# Design review of a nanobody against a DUF1801 domain-containing protein

The surface covered by this nanobody consisted of a helical stretch near the target's N-terminus, bearing a phenylalanine, together with neighbouring loops and strands. The target was a DUF1801 domain-containing protein from the Bacteroidota/Chlorobiota group. All structures and binding changes were computed predictions, and none was measured.

Target sequence: MNYSKAVSDYINFAPSDQFEILETLRKLIHTNVKNVSEAIKWNMPVFSNPKNFCYLQSTKNHVTLGFYNPERINDSANLLEGTGKVMKHVKIKSKDEINTELFSKWLKIVSS

Starting nanobody: QVQLQESGGGLVQAGGSLRLSCAASGTIISTSNVGWYRQAPGKERELVAGINVLGGLRYADSVKGRFTISRDNAKNTVYLQMNSLKPEDTAVYYCAVLRYPSGEDSKYYYYWGQGTQVTVSS

The two are predicted to dock like this:
Amino acid sequence: MNYSKAVSDYINFAPSDQFEILETLRKLIHTNVKNVSEAIKWNMPVFSNPKNFCYLQSTKNHVTLGFYNPERINDSANLLEGTGKVMKHVKIKSKDEINTELFSKWLKIVSS
Amino acid sequence: QVQLQESGGGLVQAGGSLRLSCAASGTIISTSNVGWYRQAPGKERELVAGINVLGGLRYADSVKGRFTISRDNAKNTVYLQMNSLKPEDTAVYYCAVLRYPSGEDSKYYYYWGQGTQVTVSS
Repeated sequence: MNYSKAVSDYINFAPSDQFEILETLRKLIHTNVKNVSEAIKWNMPVFSNPKNFCYLQSTKNHVTLGFYNPERINDSANLLEGTGKVMKHVKIKSKDEINTELFSKWLKIVSS
Repeated sequence: QVQLQESGGGLVQAGGSLRLSCAASGTIISTSNVGWYRQAPGKERELVAGINVLGGLRYADSVKGRFTISRDNAKNTVYLQMNSLKPEDTAVYYCAVLRYPSGEDSKYYYYWGQGTQVTVSS
């Protein structure tokens, strides 16, 4: 996995309850998308192949998993949040809220 | 110019307490990720405790329940309260500040203090 030091440091500074969420999501991104690049942009981890396809953000109360160009996602359960057309996201408050199967599908769609 | 000055280290018996301080100049603690790292002889430097820009707290498993990180924004100072100290806590403790880029600029900055020795005798 092509982990950057900057993103590793960001995750290490995240709150203890968010550390495992962020590490789990980071691993999921690299597992489902080939040749992922990581960088800190706009004060958060951004993932690219070669264009930006998702981001992670530590907030006070949750982790945000965000997707670029979310119109390609068929979100039949209306789980994605956000009012813009360029980016949408889900909020994750615990490791149990990580829907691995669904997020894997979404990651493959936005990175293709 | 960013400067970080640690203080409060020293020799203490097991079970004792110490409070470390890190006074910062040239950067604003309240808008930065700030933390304490430690390095024992022959070991890698490890994150002990941190506060991210949003106020979220991070502790290494080995110090949970014994150490508390806090900050005083008016004094631009970060603290580490260390209770129930063990000989395994013996290390040089470093204050660190990490600032991320605010835009597409991918350059980021690490700032380190010079360290303060903590020695816990049995």

Residues are numbered sequentially along each chain, with no antibody numbering scheme. In the starting model, the target's Phe13 lay among the binder's Asn33, Tyr37, Leu47, Arg58 and Leu98. Of the binder's three variable loops, CDR1 met Phe13, CDR2 ran past the target's Ser16, and CDR3 reached from the helix to the target's Ile40, Trp42 and Asn43. Each design was built on and compared with the baseline, meaning the best design up to that point.

Design 1. Isoleucine went in place of the binder's Leu57, a CDR2 residue whose backbone was hydrogen-bonded to that of the target's Ser16. So altered, the binder was predicted to bind about as before, and the baseline stood. Ile57 only grazed the target's Ala14, Pro15 and Ser16, without the hydrogen bond. The contacts did not explain why that loss was tolerated.

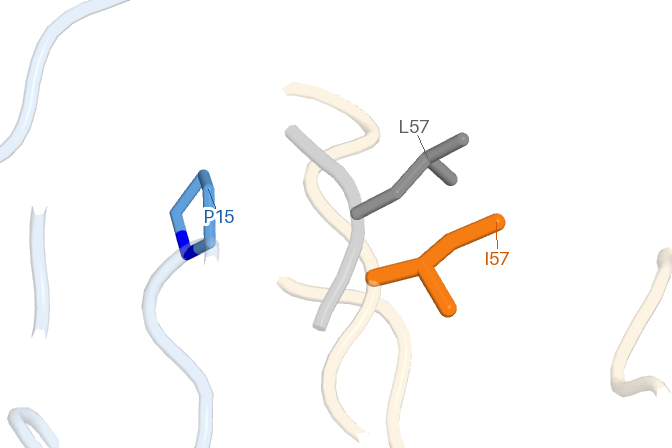
Isoleucine in place of Leu57 beside the target's Pro15, with the old side chain gray, the new one orange and the target blue. These views use one predicted model apiece and draw its polar contacts as dashes; a bond that most other predictions lack is treated as absent in the text.

Design 2. Alanine in place of Gly35 in CDR1 was paired with glycine in place of Leu98 in CDR3. Gly35 had brushed the target's Phe13, and Leu98 had rested against it. For this pair, predicted binding was lower, and neither substitution was kept. The complex could not be modelled reliably, so the new contacts were unknown. Removing the leucine may have opened the nonpolar enclosure around Phe13, or the added methyl group may have crowded it.

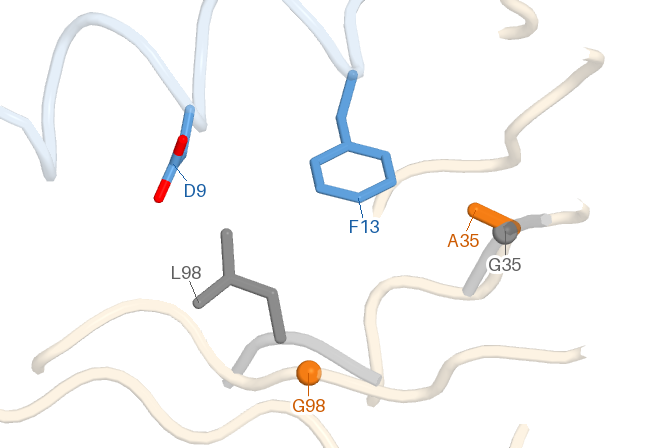
Alanine in place of Gly35 and glycine in place of Leu98, with the target's Asp9 and Phe13.

Design 3. The binder took arginine in place of Asn33 in CDR1 and asparagine in place of Tyr100 in CDR3. Asn33 had lain against the target's Phe13, while Tyr100 had contacted the target's Tyr10 and Ile40 and hydrogen-bonded to the Tyr10 backbone. The combination was a loss for predicted binding and was dropped. No dependable binding arrangement emerged. A long, charged side chain beside Phe13 and the removal of a ring beside Ile40 were both plausible causes.

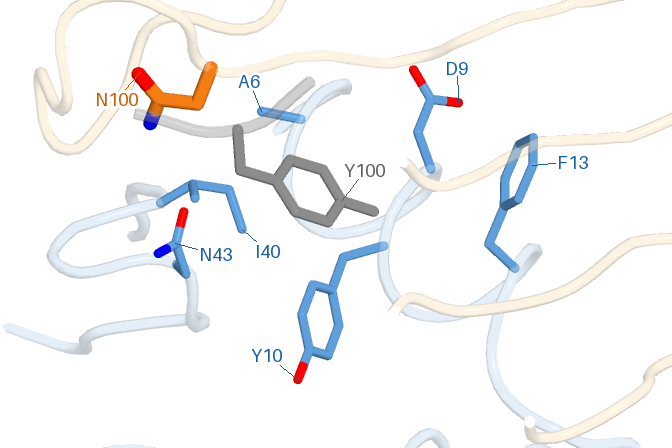
Asparagine in place of Tyr100, overlaid on the earlier design's pose, with target residues including Tyr10, Phe13 and Ile40.

Design 4. Leucine in place of the binder's Tyr100 removed both the ring that met the target's Tyr10 and Ile40 and the hydroxyl group on it. When it came to predicted binding, this design stayed about where the baseline was and did not replace it. Leu100 still met both residues but made no hydrogen bond. Elsewhere, the binder's Asn52 lost its hydrogen bond to the target's Ser58, and its Arg58 and Leu98 came away from the target's Pro15 and Phe13, respectively. Nonpolar contact at position 100 apparently sufficed to match tyrosine.

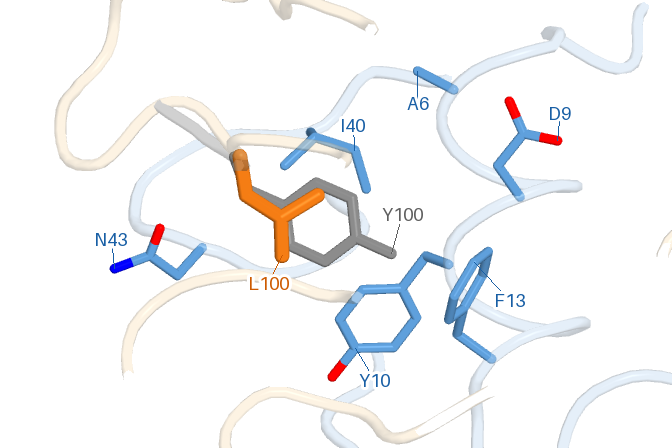
Leucine in place of Tyr100, with target residues including Asp9, Tyr10 and Ile40.

Design 5. Phenylalanine in place of the binder's Tyr100 retained the ring facing the target's Tyr10 and Ile40 and removed only the hydroxyl. One would expect this design to bind far more tightly than the baseline, and it became the new baseline. Phe100 lacked the hydrogen bond but lay against the target's Asp9 as well as Tyr10 and Ile40. The binder's Tyr108 gained a hydrogen bond to Asp9, while its Tyr110 exchanged one with Asp9 for contact with the target's Lys5. The links to the target's Ser58 and Pro15 that disappeared in design 4 were lost here too. Since leucine had merely matched tyrosine, the likely advantage was a flat ring that could settle against the helix with no hydroxyl to accommodate.

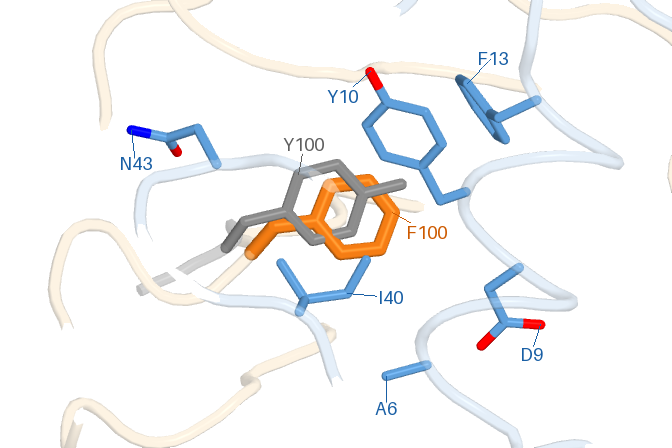
Phenylalanine in place of Tyr100, with target residues including Asp9, Tyr10 and Ile40.

Design 6. CDR2 received glycine in place of Ile51 and phenylalanine in place of Tyr59. Ile51 had scarcely reached the target's Phe13, and the Tyr59 backbone had hydrogen-bonded to the target's Ser16. With both substitutions, the binder was predicted to bind far less readily, and they were discarded. Gly51 remained marginal to Phe13, and Phe59 only brushed Ser16. Because the missing bond had come from the backbone, a shift of the loop seemed likely, though either substitution could have caused it.

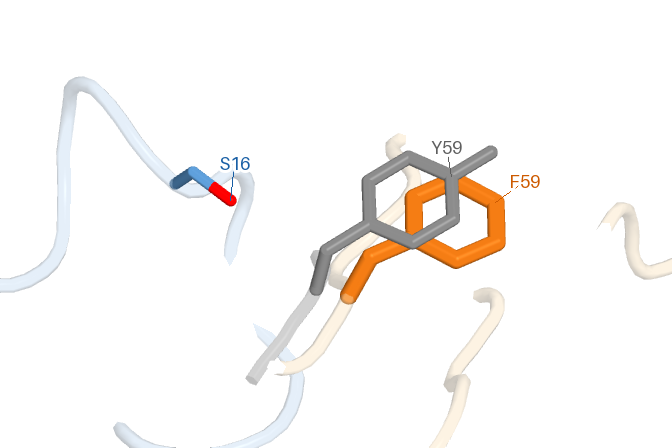
Phenylalanine in place of Tyr59, with the target's Ser16.

Design 7. Threonine went in place of Leu98, the CDR3 residue that in this baseline lay against the target's Asp9 and Phe13. For this substitution, computed binding was much lower, so leucine stayed. Thr98 reached Phe13 but not Asp9, and the binder's framework residues Tyr37 and Leu47 both lost their hold on Phe13. The shorter, more polar side chain probably loosened the whole enclosure around that ring.

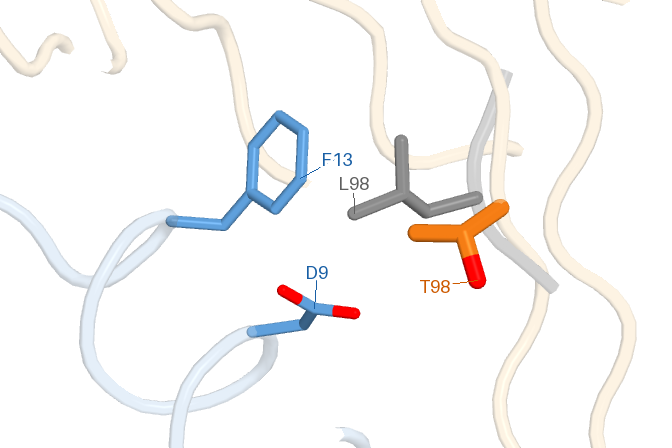
Threonine in place of Leu98, with the target's Asp9 and Phe13.

Design 8. Asparagine in place of Arg58 in CDR2 came with tyrosine in place of Gly103 in CDR3. Arg58 had hydrogen-bonded to the backbone of the target's Asn12 and leaned on its Ala14 and Phe19, while Gly103 had shared a backbone hydrogen bond with the target's Trp42. The pair was a large loss for predicted binding and was not kept. Asn58 bonded to the backbones of Asn12, Phe13 and Ala14, and the binder's Asn52 gained contact with Phe13. However, Tyr103 found no stable partner, the binder's Glu104 left the target's Lys41 and Trp42, and its Tyr59 lost the bond to the target's Ser16. The new hydrogen bonds apparently could not offset disruption in both loops.

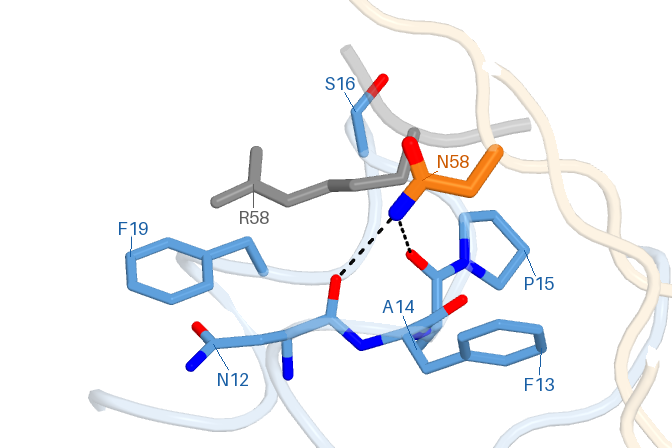
Asparagine in place of Arg58, with target residues including Asn12, Phe13, Ala14 and Phe19.

Design 9. Serine went in place of Glu104, a CDR3 residue that had rested on the target's Lys41 and Trp42. Here predicted binding got worse, and the baseline was unchanged. Ser104 kept the contact with Trp42 but not Lys41. That difference alone did not establish the cause, since a small serine might also have covered Trp42 less well or left the loop more mobile.

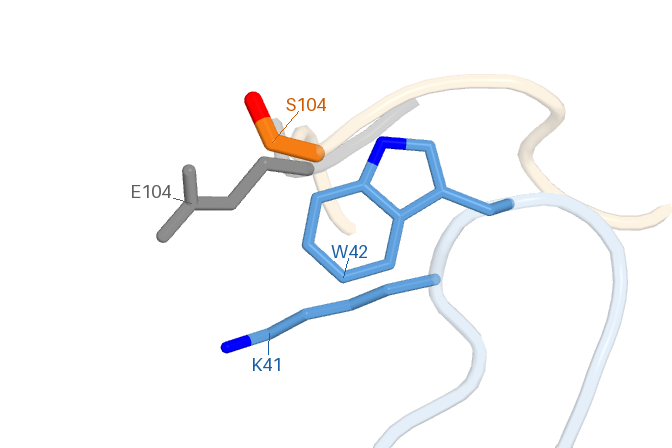
Serine in place of Glu104, with the target's Lys41 and Trp42.

Design 10. Phenylalanine went in place of Ser102, which had skimmed the target's Trp42 and Asn43 from CDR3. This design would be expected to bind far more weakly than the baseline, and it was set aside. Phe102 engaged those residues no more than serine had, although the binder's Tyr110 gained contact with the target's Asp9. The contacts did not account for so large a drop.

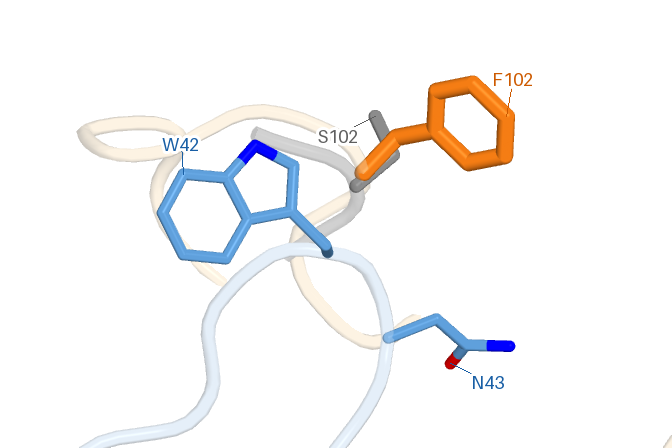
Phenylalanine in place of Ser102, with the target's Trp42 and Asn43.

Design 11. Glutamate in place of Gly35 in CDR1 and histidine in place of Ile51 in CDR2 changed residues at the fringe of the target's Phe13. Carrying both, the binder was predicted to bind much less readily, and neither went forward. Its position on the target was too uncertain to read contacts from. Either polar group may have been hard to bury near the phenyl ring or within the nanobody's own fold.

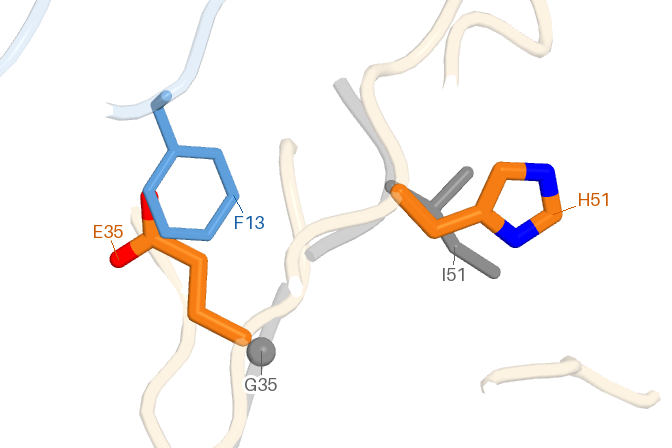
Glutamate in place of Gly35 and histidine in place of Ile51, overlaid on the earlier design's pose, with the target's Phe13.

Design 12. CDR3 took arginine in place of Tyr108 and phenylalanine in place of Tyr110. Tyr108 had covered the target's Ala6 and Asp9 and hydrogen-bonded to Asp9, and Tyr110 had lain against the target's Lys5. For these substitutions, modelled binding was far lower, so both tyrosines stayed. No trustworthy complex was obtained. Arginine can pair with aspartate, but it may have been a poor replacement for a ring lying on the helix, and the loss of the Tyr110 hydroxyl could also have mattered.

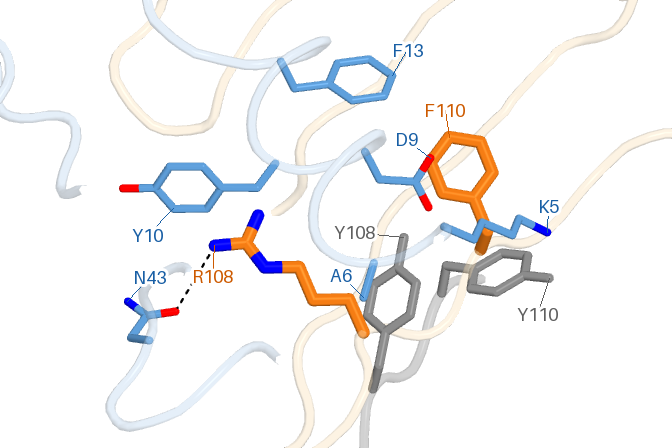
Arginine in place of Tyr108 and phenylalanine in place of Tyr110, with target residues including Lys5, Ala6 and Asp9.

Design 13. Valine in place of Ile51 and histidine in place of Asn52 altered adjacent CDR2 residues. Ile51 had just reached the target's Phe13, and Asn52 had sat against the target's Pro15. Together they were a heavy loss for predicted binding and were dropped. Val51 and His52 made the same contacts as their predecessors, which left the result unexplained.

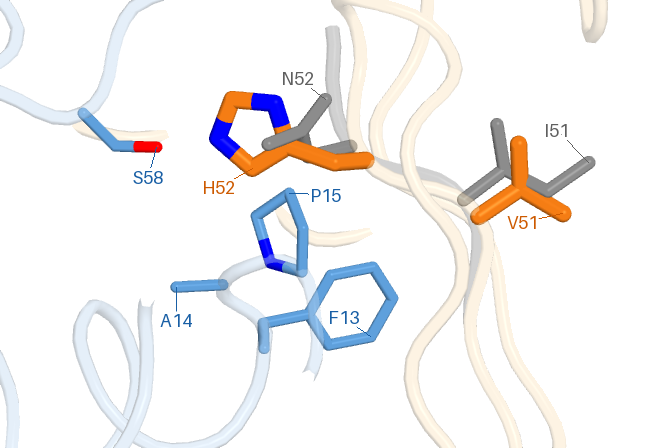
Histidine in place of Asn52 and valine in place of Ile51, with the target's Phe13, Ala14, Pro15 and Ser58.

Design 14. Glutamate in place of the binder's Asn52 put a longer, charged side chain at the contact with the target's Pro15. With this single change, predicted binding got much worse, and asparagine was retained. The binder could not be placed with any certainty. The position probably suited a compact, neutral residue, since proline offers nothing to balance a carboxylate.

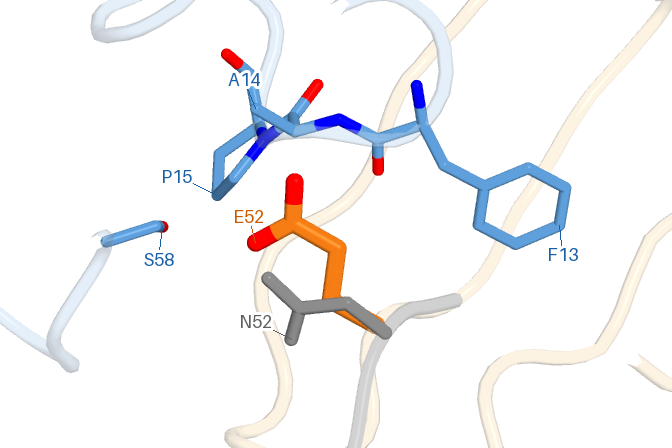
Glutamate in place of Asn52, overlaid on the earlier design's pose, with the target's Phe13, Ala14, Pro15 and Ser58.

Design 15. Methionine went in place of Leu54, the CDR2 residue that had rested on the target's Thr59. One would expect this design to bind about as tightly as the baseline, which it did not displace. Met54 left Thr59 and made only glancing contact with the target's Ser58 and Lys60. This edge of the interface seemed to contribute little.

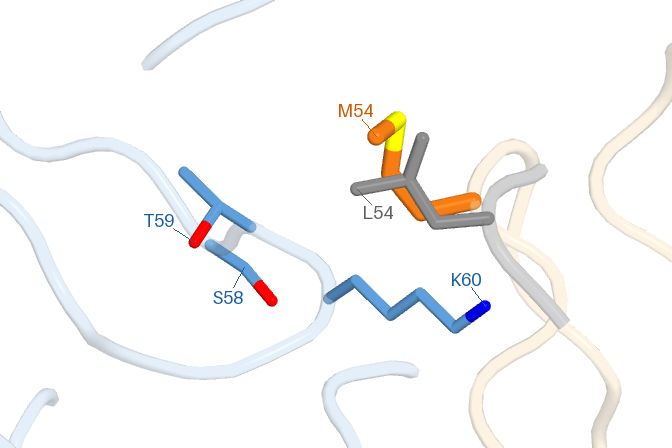
Methionine in place of Leu54, with the target's Ser58, Thr59 and Lys60.

Design 16. Isoleucine in place of Tyr59 in CDR2 was combined with proline in place of Glu104 in CDR3. The Tyr59 backbone had bonded to the target's Ser16, and Glu104 had contacted the target's Lys41 and Trp42. Thus changed, the binder was predicted to bind more readily, and both substitutions joined Phe100 in the new baseline. Ile59 preserved the hydrogen bond, and Pro104 lay against Trp42 without Lys41. Proline may have stiffened the loop while offering the tryptophan a nonpolar ring, or isoleucine may have favored an extended backbone. Neither could be credited alone.

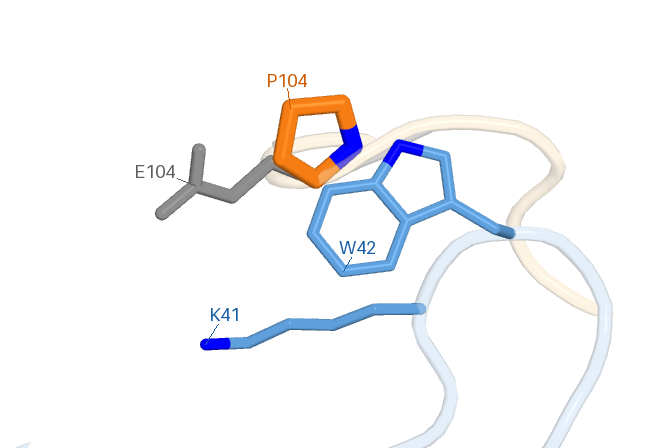
Proline in place of Glu104, with the target's Lys41 and Trp42.

Design 17. CDR3 received isoleucine in place of Phe100 and glutamate back in place of Pro104. Phe100 had covered the target's Asp9, Tyr10 and Ile40, and Pro104 its Trp42. For this pair, predicted binding was far lower, and the baseline held. Ile100 kept Tyr10 and Ile40 but lost Asp9, while Glu104 merely grazed the target's Lys41. The binder's Pro101 lost its backbone bond to the target's Asn43 and its Arg58 left the target's Phe13, although its Tyr110 gained contact and a hydrogen bond with Asp9. The result fitted a preference for phenylalanine at position 100, but removing the proline may have contributed.

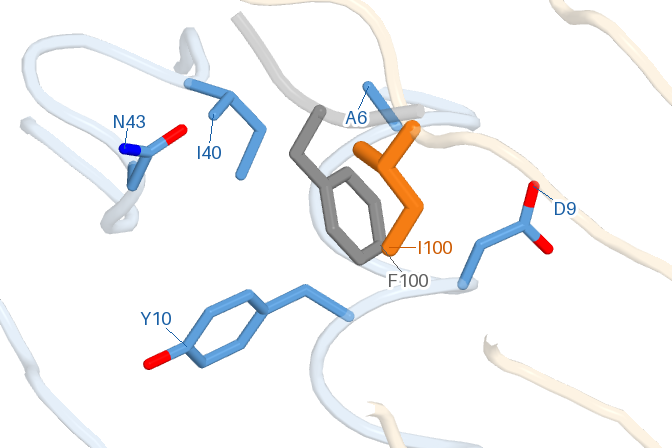
Isoleucine in place of Phe100, with target residues including Asp9, Tyr10, Ile40 and Asn43.

Design 18. Arginine went in place of Gly35, the CDR1 residue in faint contact with the target's Phe13. This substitution was a large loss for computed binding and was rejected. The model settled on no reliable complex. Every side chain tried here had accompanied a loss, and this one did so unaided, suggesting that glycine left space that Phe13 or the surrounding binder residues needed.

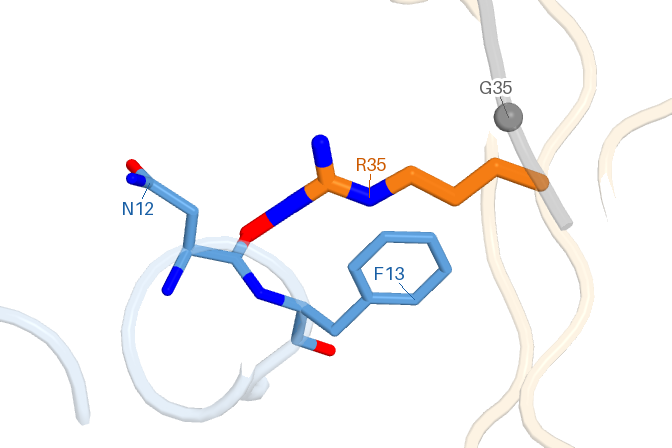
Arginine in place of Gly35, with the target's Asn12 and Phe13.

Design 19. CDR2 took aspartate in place of Asn52 and tryptophan in place of Arg58. Asn52 had lightly touched the target's Phe13, Pro15 and Ser58, while Arg58 had bonded to the backbone of the target's Asn12 and lain along its Phe13, Ala14 and Phe19. In this case predicted binding got far worse, and neither substitution was kept. The binding geometry was unresolved. A new negative charge near Pro15 or a bulky, rigid ring where the flexible arginine had been could each have been responsible.

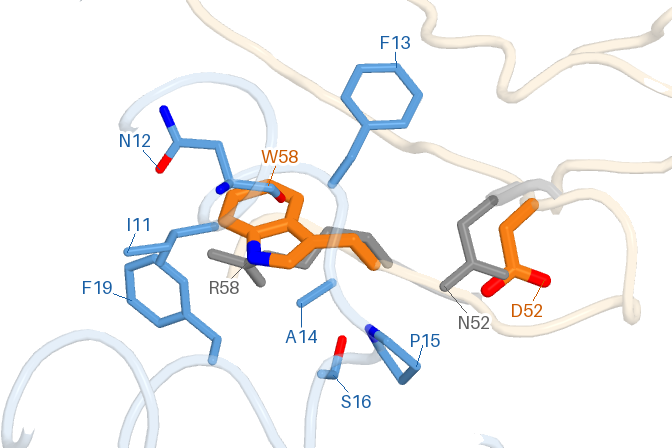
Tryptophan in place of Arg58 and aspartate in place of Asn52, overlaid on the earlier design's pose, with target residues including Asn12, Phe13, Pro15 and Phe19.

The best design overall was design 16, with isoleucine in place of Tyr59, phenylalanine in place of Tyr100 and proline in place of Glu104. It was predicted to bind far better than the starting nanobody, and its interface was modelled with confidence.

Final nanobody: QVQLQESGGGLVQAGGSLRLSCAASGTIISTSNVGWYRQAPGKERELVAGINVLGGLRIADSVKGRFTISRDNAKNTVYLQMNSLKPEDTAVYYCAVLRFPSGPDSKYYYYWGQGTQVTVSS

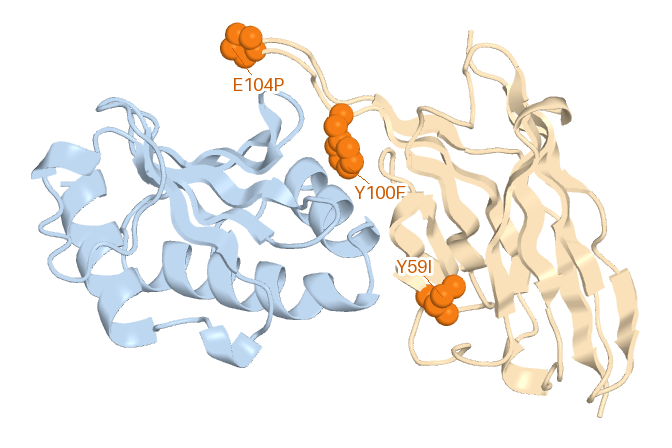
The whole final complex, with the target pale blue, the binder pale orange and the side chains that differ from the start shown as orange spheres.

The predictions favored a close, largely nonpolar enclosure for the target's Phe13, formed by the binder's Asn33, Tyr37, Leu47, Arg58 and Leu98, with glycine at position 35. Against the target's Asp9, Tyr10 and Ile40 they favored phenylalanine at binder position 100, the only substitution to bring a gain by itself. Tyrosines at binder positions 108 and 110 covered the target's Lys5, Ala6 and Asp9.

On either side, the favored interface relied on backbone hydrogen bonds, from the binder's Leu57 and Ile59 to the target's Ser16 and from its Pro101 and Gly103 to the target's Asn43 and Trp42. Isoleucine at 59 and proline at 104 were favored as a pair, while positions 54 and 57 each tolerated a similar nonpolar residue. In the binder, the predictions argued against bulk or charge at 35 and 52, a short polar residue at 98, a large ring at 102 and serine at 104. On the weaker evidence of paired substitutions, they also favored leaving Ile51, Arg58, Gly103, Tyr108 and Tyr110 alone.